The target is UPF0122 protein lin1916 from Listeria innocua serovar 6a.

Target sequence: MFEKTNRMNLLFDFYQELLTTKQKSYVSFYYLDDYSLGEIAEEFEVSRQAIYDNIKRTEESLEKYEEKLGMLRKYQQREKLFDQLEAQLTKKNFLDEQVKDTLEQLKNID

Starting minibinder sequence: SAEKVFKFFIRQLKKFAKYAKKEMPDKYDKIEKLLKPMKKAAEKAIDNLDDLDLDKLLKNIDELGEIVESHEKLKIFVEDFRLMVKRAYRKAQ

Co-folded model of the target and the binder:
Amino acid sequence: MFEKTNRMNLLFDFYQELLTTKQKSYVSFYYLDDYSLGEIAEEFEVSRQAIYDNIKRTEESLEKYEEKLGMLRKYQQREKLFDQLEAQLTKKNFLDEQVKDTLEQLKNID
Amino acid sequence: SAEKVFKFFIRQLKKFAKYAKKEMPDKYDKIEKLLKPMKKAAEKAIDNLDDLDLDKLLKNIDELGEIVESHEKLKIFVEDFRLMVKRAYRKAQ
């Protein structure tokens, strides 16, 4: 489903450094590069089932990391709050270049 | 990489368009008018990220979100678009 694919790519973006090199490669080819299981299996000279099993375990790991760490959920929350704060400062004419710069630095901490 | 994320974004725009045409046919003309410039913006970003007008792309994504607000799955899809684009751009800066 498209929603699952989007979600897996977002979780991969946050958590890929917690994955093995093999997990990173398979998930990236499958979800980001849109390779089929057969194409990945041919590329790495392993069975289609081995690719599928690895990807399934990786999906479970990514969801478990998000359950424990919440990096995606917290990023979504921060983005909403930054948008609200920026709007409030603009309405009060407090959004000068120094305040804008500070807000951009905060957005980029991640 | 930002290039891979924007290529993925274009593929997801195509899937979004097919699903939106099926699920919200009465609003699809308005949806399509937003998707075309979004795809072109992503193509520019693939060639050179500095050519991307991020503010315009995010504005188009937000307008798309308003149109599909009543459809839970399409709404989530648009929220994901916004996150993908913003994060890919920021990480490349």

All structures and binding effects described here come from computational prediction rather than measurement.

## Candidate 1: F8K, Q12I, E79Y

The binder takes F8K and Q12I in helix 1 and E79Y in helix 4, and ranks far worse than the starting design. Originally, its F8 lies against target T5, N6, N9 and L32, its Q12 hydrogen-bonds to target N6, and its E79 has no stable partner. Isoleucine cannot supply that side-chain hydrogen bond, but the mutant has no reliably modelled placement, so the cause is unresolved. The starting design stays.

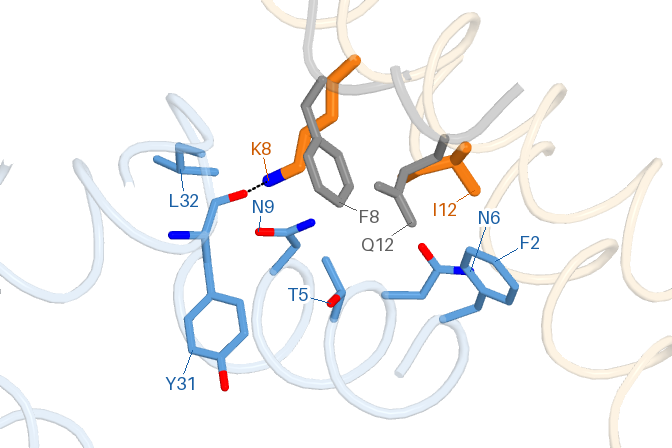
F8K and Q12I near target T5, N6, N9 and L32, with old side chains gray, new ones orange and target residues blue. The close-ups each come from a single predicted structure, whose polar contacts are dashed; the discussion ignores those that don't recur across predictions.

## Candidate 2: L74M, D80Y, M84F

With L74M, D80Y and M84F in helix 4, predicted binding is improved. Binder D80 and M84 both touched target N6 and L10. Y80 keeps those neighbors and adds packing and a hydrogen bond with target R7, while F84 rests against target N9 and L10. Binder M74, like the leucine before it, makes no lasting contact. The rings may cover this target helix more fully, although no single mutation can take the credit. All three are carried forward.

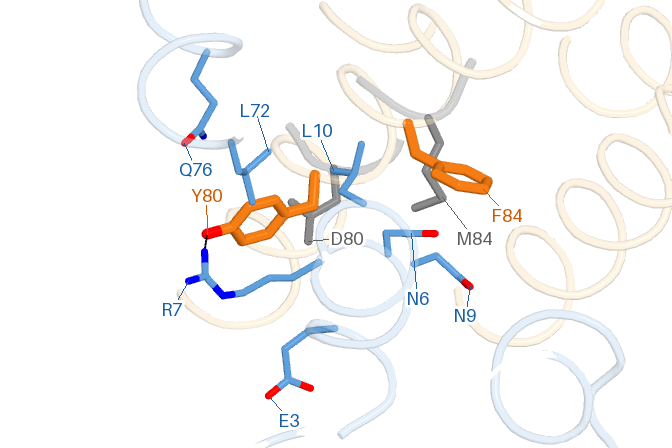
D80Y and M84F beside target N6, R7, N9 and L10.

## Candidate 3: Q12R

Q12R in helix 1 leaves predicted binding essentially unchanged. Like glutamine, arginine touches target T5 and hydrogen-bonds to N6, and it also reaches the backbone of target F2. That extra hydrogen bond brings no evident benefit, suggesting that either polar side chain serves. Q12 is retained.

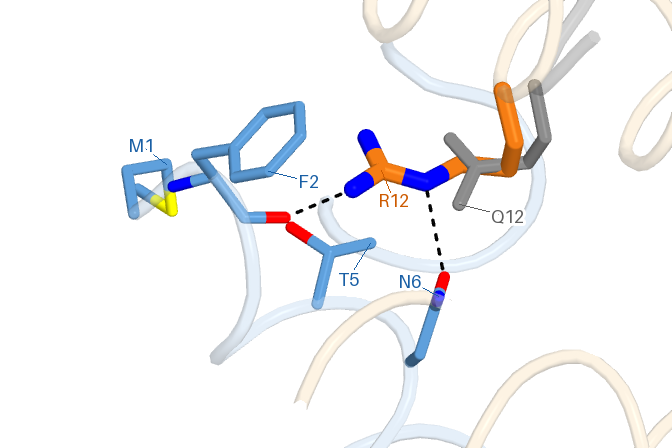
Q12R with target F2, T5 and N6.

## Candidate 4: A92L

A92L, at the end of helix 4, is computed to be slightly favorable. Neither alanine nor leucine steadily touches the target, so the contacts do not explain this small gain. The candidate becomes the best design so far.

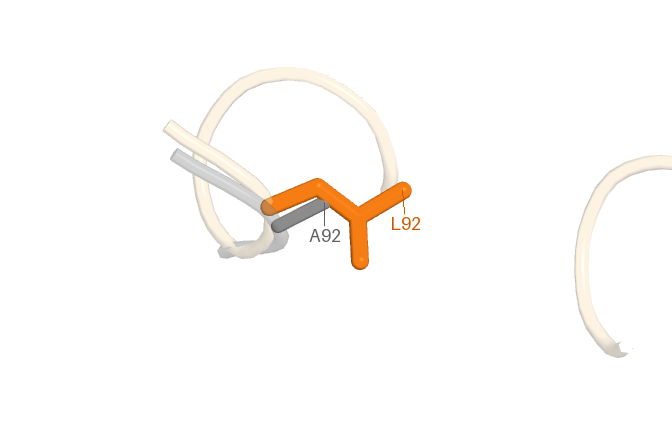
A92L, with no target residue close enough to draw.

## Candidate 5: K30L

The helix 2 mutation K30L ranks about level with the best design so far and is set aside. Neither side chain engages the target, and the contact shifts elsewhere have no clear net effect.

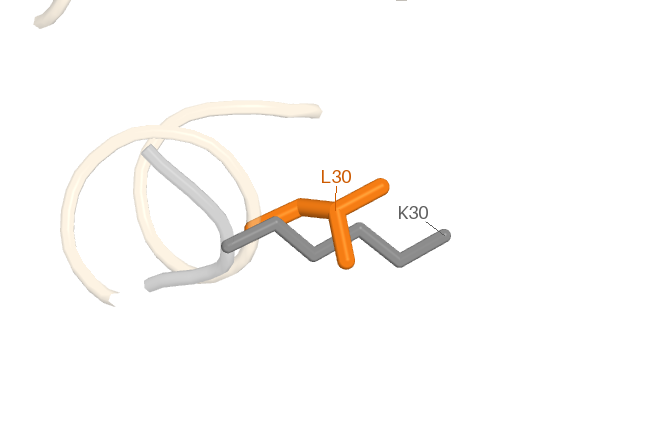
K30L, with no target residue within drawing range.

## Candidate 6: Y80D

Y80D restores the original aspartate in helix 4, and the modelled interaction is about as strong as before. Aspartate still touches target N6 and L10 but gives up the packing and hydrogen bond with R7. Those tyrosine contacts therefore seem dispensable, and are unlikely to explain the gain of candidate 2 by themselves. Y80 stays in the design.

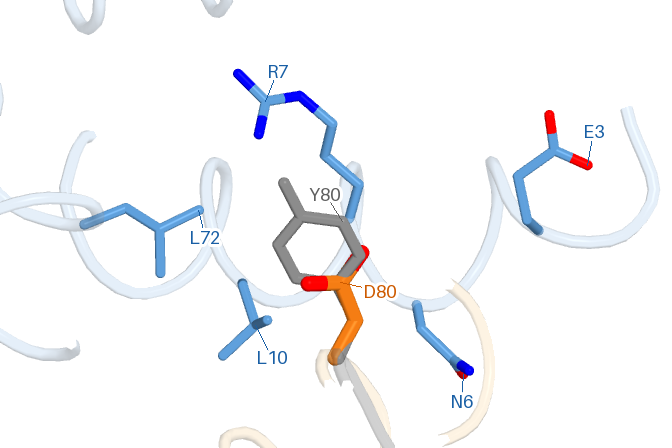
Y80D next to target N6, R7 and L10.

## Candidate 7: F8K

Carrying F8K as its only new mutation, this candidate is expected to be a stronger binder. The phenylalanine in helix 1 lay against target T5 and L32. Lysine instead hydrogen-bonds to the backbone of target Y31 and forms a salt bridge with target D34, against which binder R11 now also packs.

A long, positive side chain plausibly suits this spot, where a target helix gives way to an acidic loop. The result also suggests that candidate 1 suffered from its other mutations or its different background. F8K joins the best design so far.

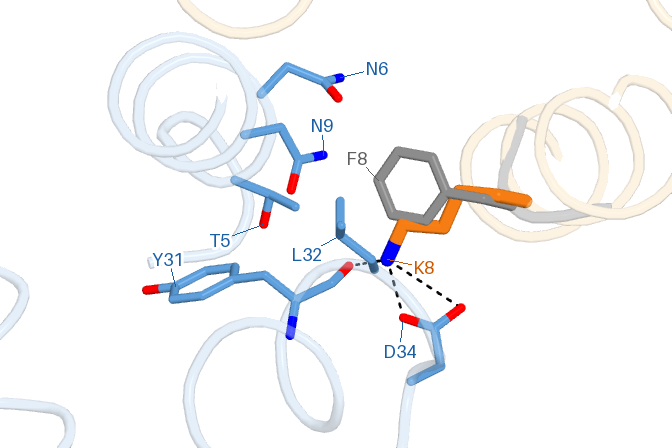
F8K among target T5, Y31, L32 and D34.

## Candidate 8: F77Y

F77Y adds a hydroxyl to a ring in helix 4, and the modelled interaction gets weaker. Tyrosine keeps the contacts with target F2 and E3 and adds packing and a backbone hydrogen bond with N6. Among other shifts, however, binder I76, F84 and R87 lose touch with target E3, N6 and L10, respectively. The hydroxyl may be costly to bury, or may unsettle its neighbors. F77 is kept.

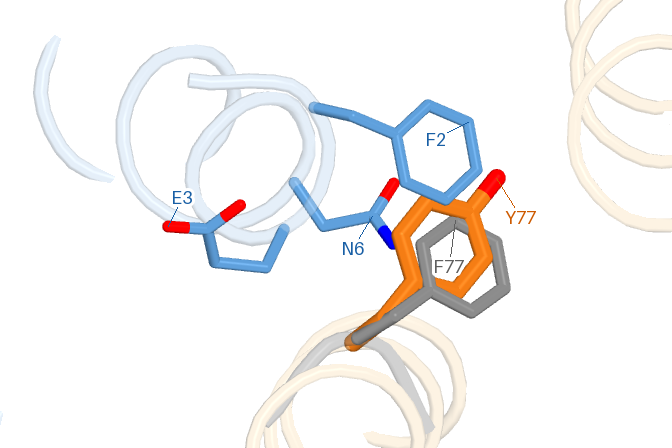
F77Y alongside target F2, E3 and N6.

## Candidate 9: K8F, Q12R, H71N

Combining K8F and Q12R in helix 1 with H71N in a loop reduces predicted binding. Phenylalanine returns to target T5 and L32 at the expense of the bonds to Y31 and D34, and binder R11 loses its own salt bridge to D34. R12 again reaches the backbone of target F2, while position 71 stays out of steady contact. Since Q12R was neutral earlier and F8K favorable, losing the lysine is the likeliest cause, though H71N is untested alone. None is adopted.

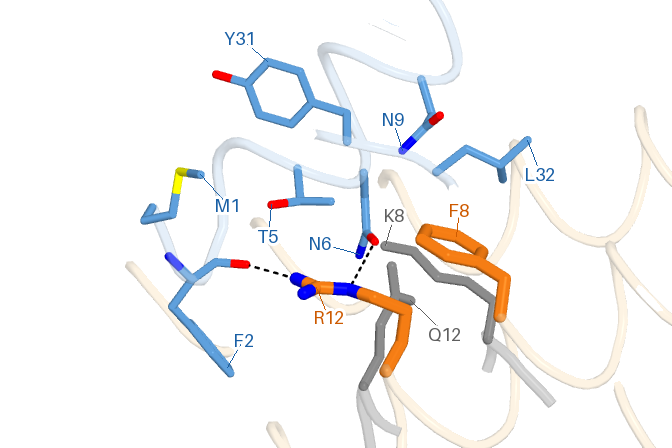
K8F and Q12R near target F2, T5, N6, Y31 and L32.

## Candidate 10: K73F, F77T, L83N

Together, the helix 4 mutations K73F, F77T and L83N are computed to be highly unfavorable. Beforehand, binder K73 touches target E3, F77 meets target F2 and E3, and L83 sits against target Y75 and Q76. The mutant yields no trustworthy arrangement from which to read new contacts. Replacing hydrophobic side chains with threonine and asparagine probably removes useful packing, but K73F could also contribute. All three are discarded.

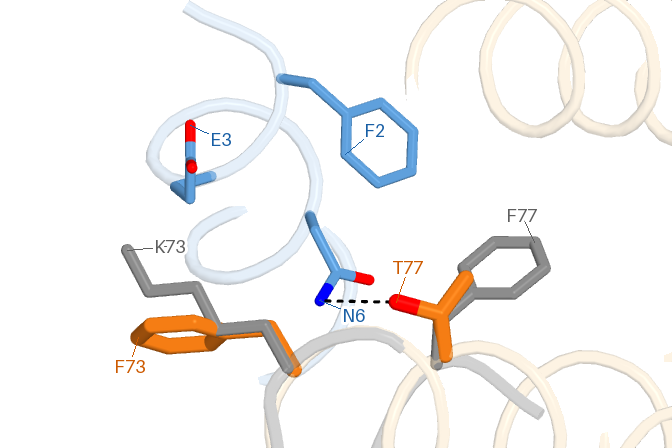
F77T and K73F near target F2, E3 and N6, with the old binder superimposed on the new pose.

## Candidate 11: P37K

P37K in helix 2 makes no appreciable difference to predicted binding. Neither proline nor lysine has a steady partner, so added positive charge appears to offer little when it meets no acidic target residue. P37 remains.

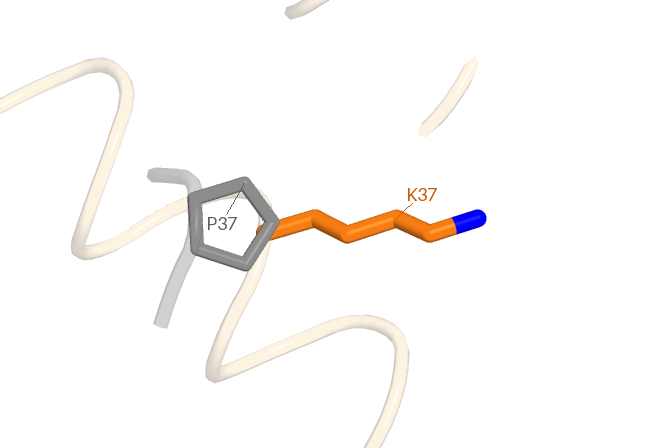
P37K, with no target residue near enough to show.

## Candidate 12: K86N

With K86N in helix 4, the design ranks about the same. Lysine's salt bridges to target E79 and D83 give way to hydrogen bonds with target Y75 and E79, and binder R90 gains a salt bridge to target E104. One polar network seems to substitute for another. K86 is retained.

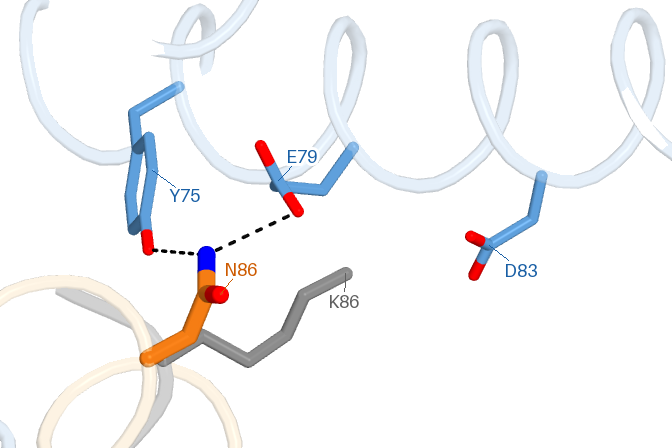
K86N with target Y75, E79 and D83.

## Candidate 13: F16M, R87Y, R90Y

F16M in helix 1, with R87Y and R90Y in helix 4, is computed to be roughly neutral. Methionine only grazes target F2, where phenylalanine packed. Y87 preserves arginine's contacts with target L10, D13, F14 and Y75, replacing the D13 salt bridge with a hydrogen bond. Y90 trades target Y75, E79 and the like-charged K107 for packing and a hydrogen bond with E104. Relief of repulsion may offset the losses, but the effects cannot be separated. The mutations are not carried forward.

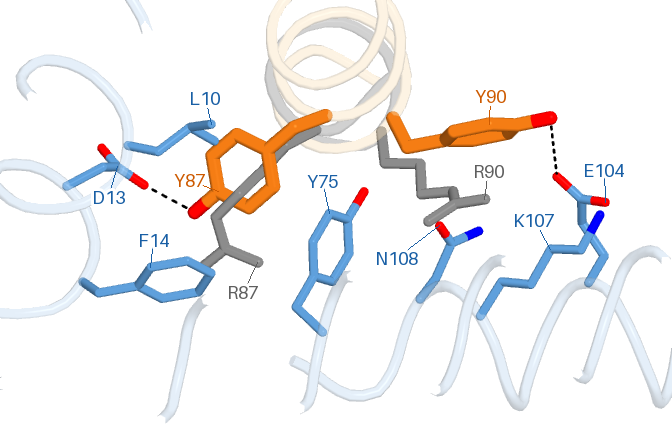
R87Y and R90Y among target D13, F14, Y75, E104 and K107.

## Candidate 14: K15R, E69S, F84A

After K15R in helix 1, E69S in a loop and F84A in helix 4, predicted binding is about unchanged. R15 keeps lysine's contact with target F2, and position 69 has no stable partner in either form. Alanine retains target N6 but loses N9 and L10, while binder L83 now reaches L10. The ring may be dispensable, or the other changes may compensate. The best design so far stands.

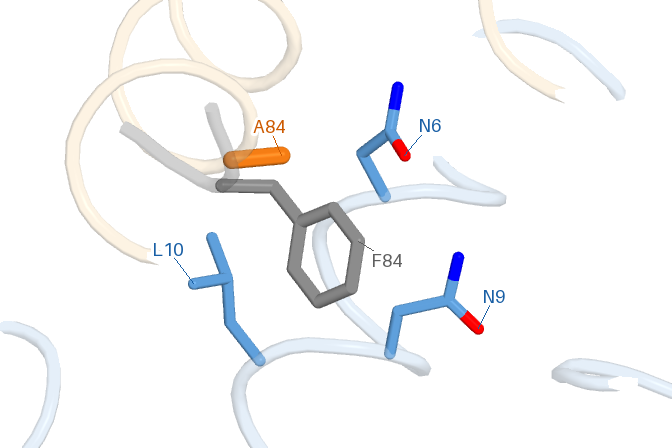
F84A beside target N6, N9 and L10.

## The resulting design

The best design overall is candidate 7, which carries F8K, L74M, D80Y, M84F and A92L. It ranks far better than the start, and its interface is predicted with moderate confidence.

Final sequence: SAEKVFKKFIRQLKKFAKYAKKEMPDKYDKIEKLLKPMKKAAEKAIDNLDDLDLDKLLKNIDELGEIVESHEKMKIFVEYFRLFVKRAYRKLQ

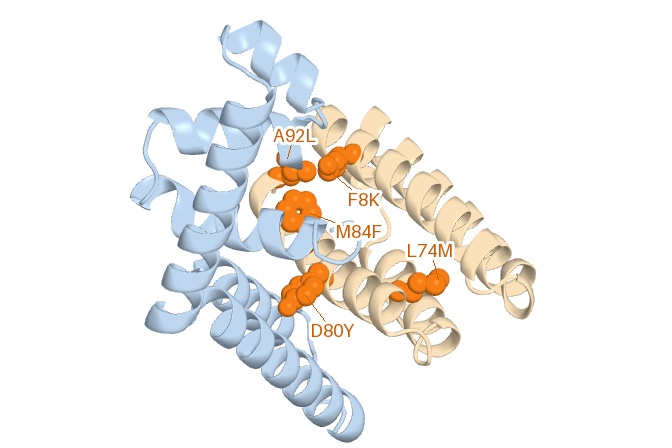
The whole final complex, with the target pale blue, the binder pale orange and side chains that differ from the start as orange spheres.

The predictions favor an interface carried by binder helices 1 and 4. In helix 1, the clearest preference is lysine over phenylalanine at position 8, joining binder K4 and R11 opposite target D33 and D34. Position 12 accepts glutamine or arginine as a hydrogen-bonding partner for target N6.

In helix 4, the favored design places phenylalanine at 77 against target F2 and E3, and leucine at 83 against target Y75 and Q76. Aromatic residues at 80 and 84 belong to a favorable combination with M74, though neither appears essential. Basic residues at 86, 87, 90 and 91 meet target D13, E79 and D83, with neutral hydrogen-bonding replacements tolerated at the first three.

The predictions argue against tyrosine at 77, and against the combinations that put small polar residues at 77 and 83 alongside F73, or isoleucine at 12 alongside K8 and Y79. They show little to gain from the helix 2 mutations, which make no steady contact with the target.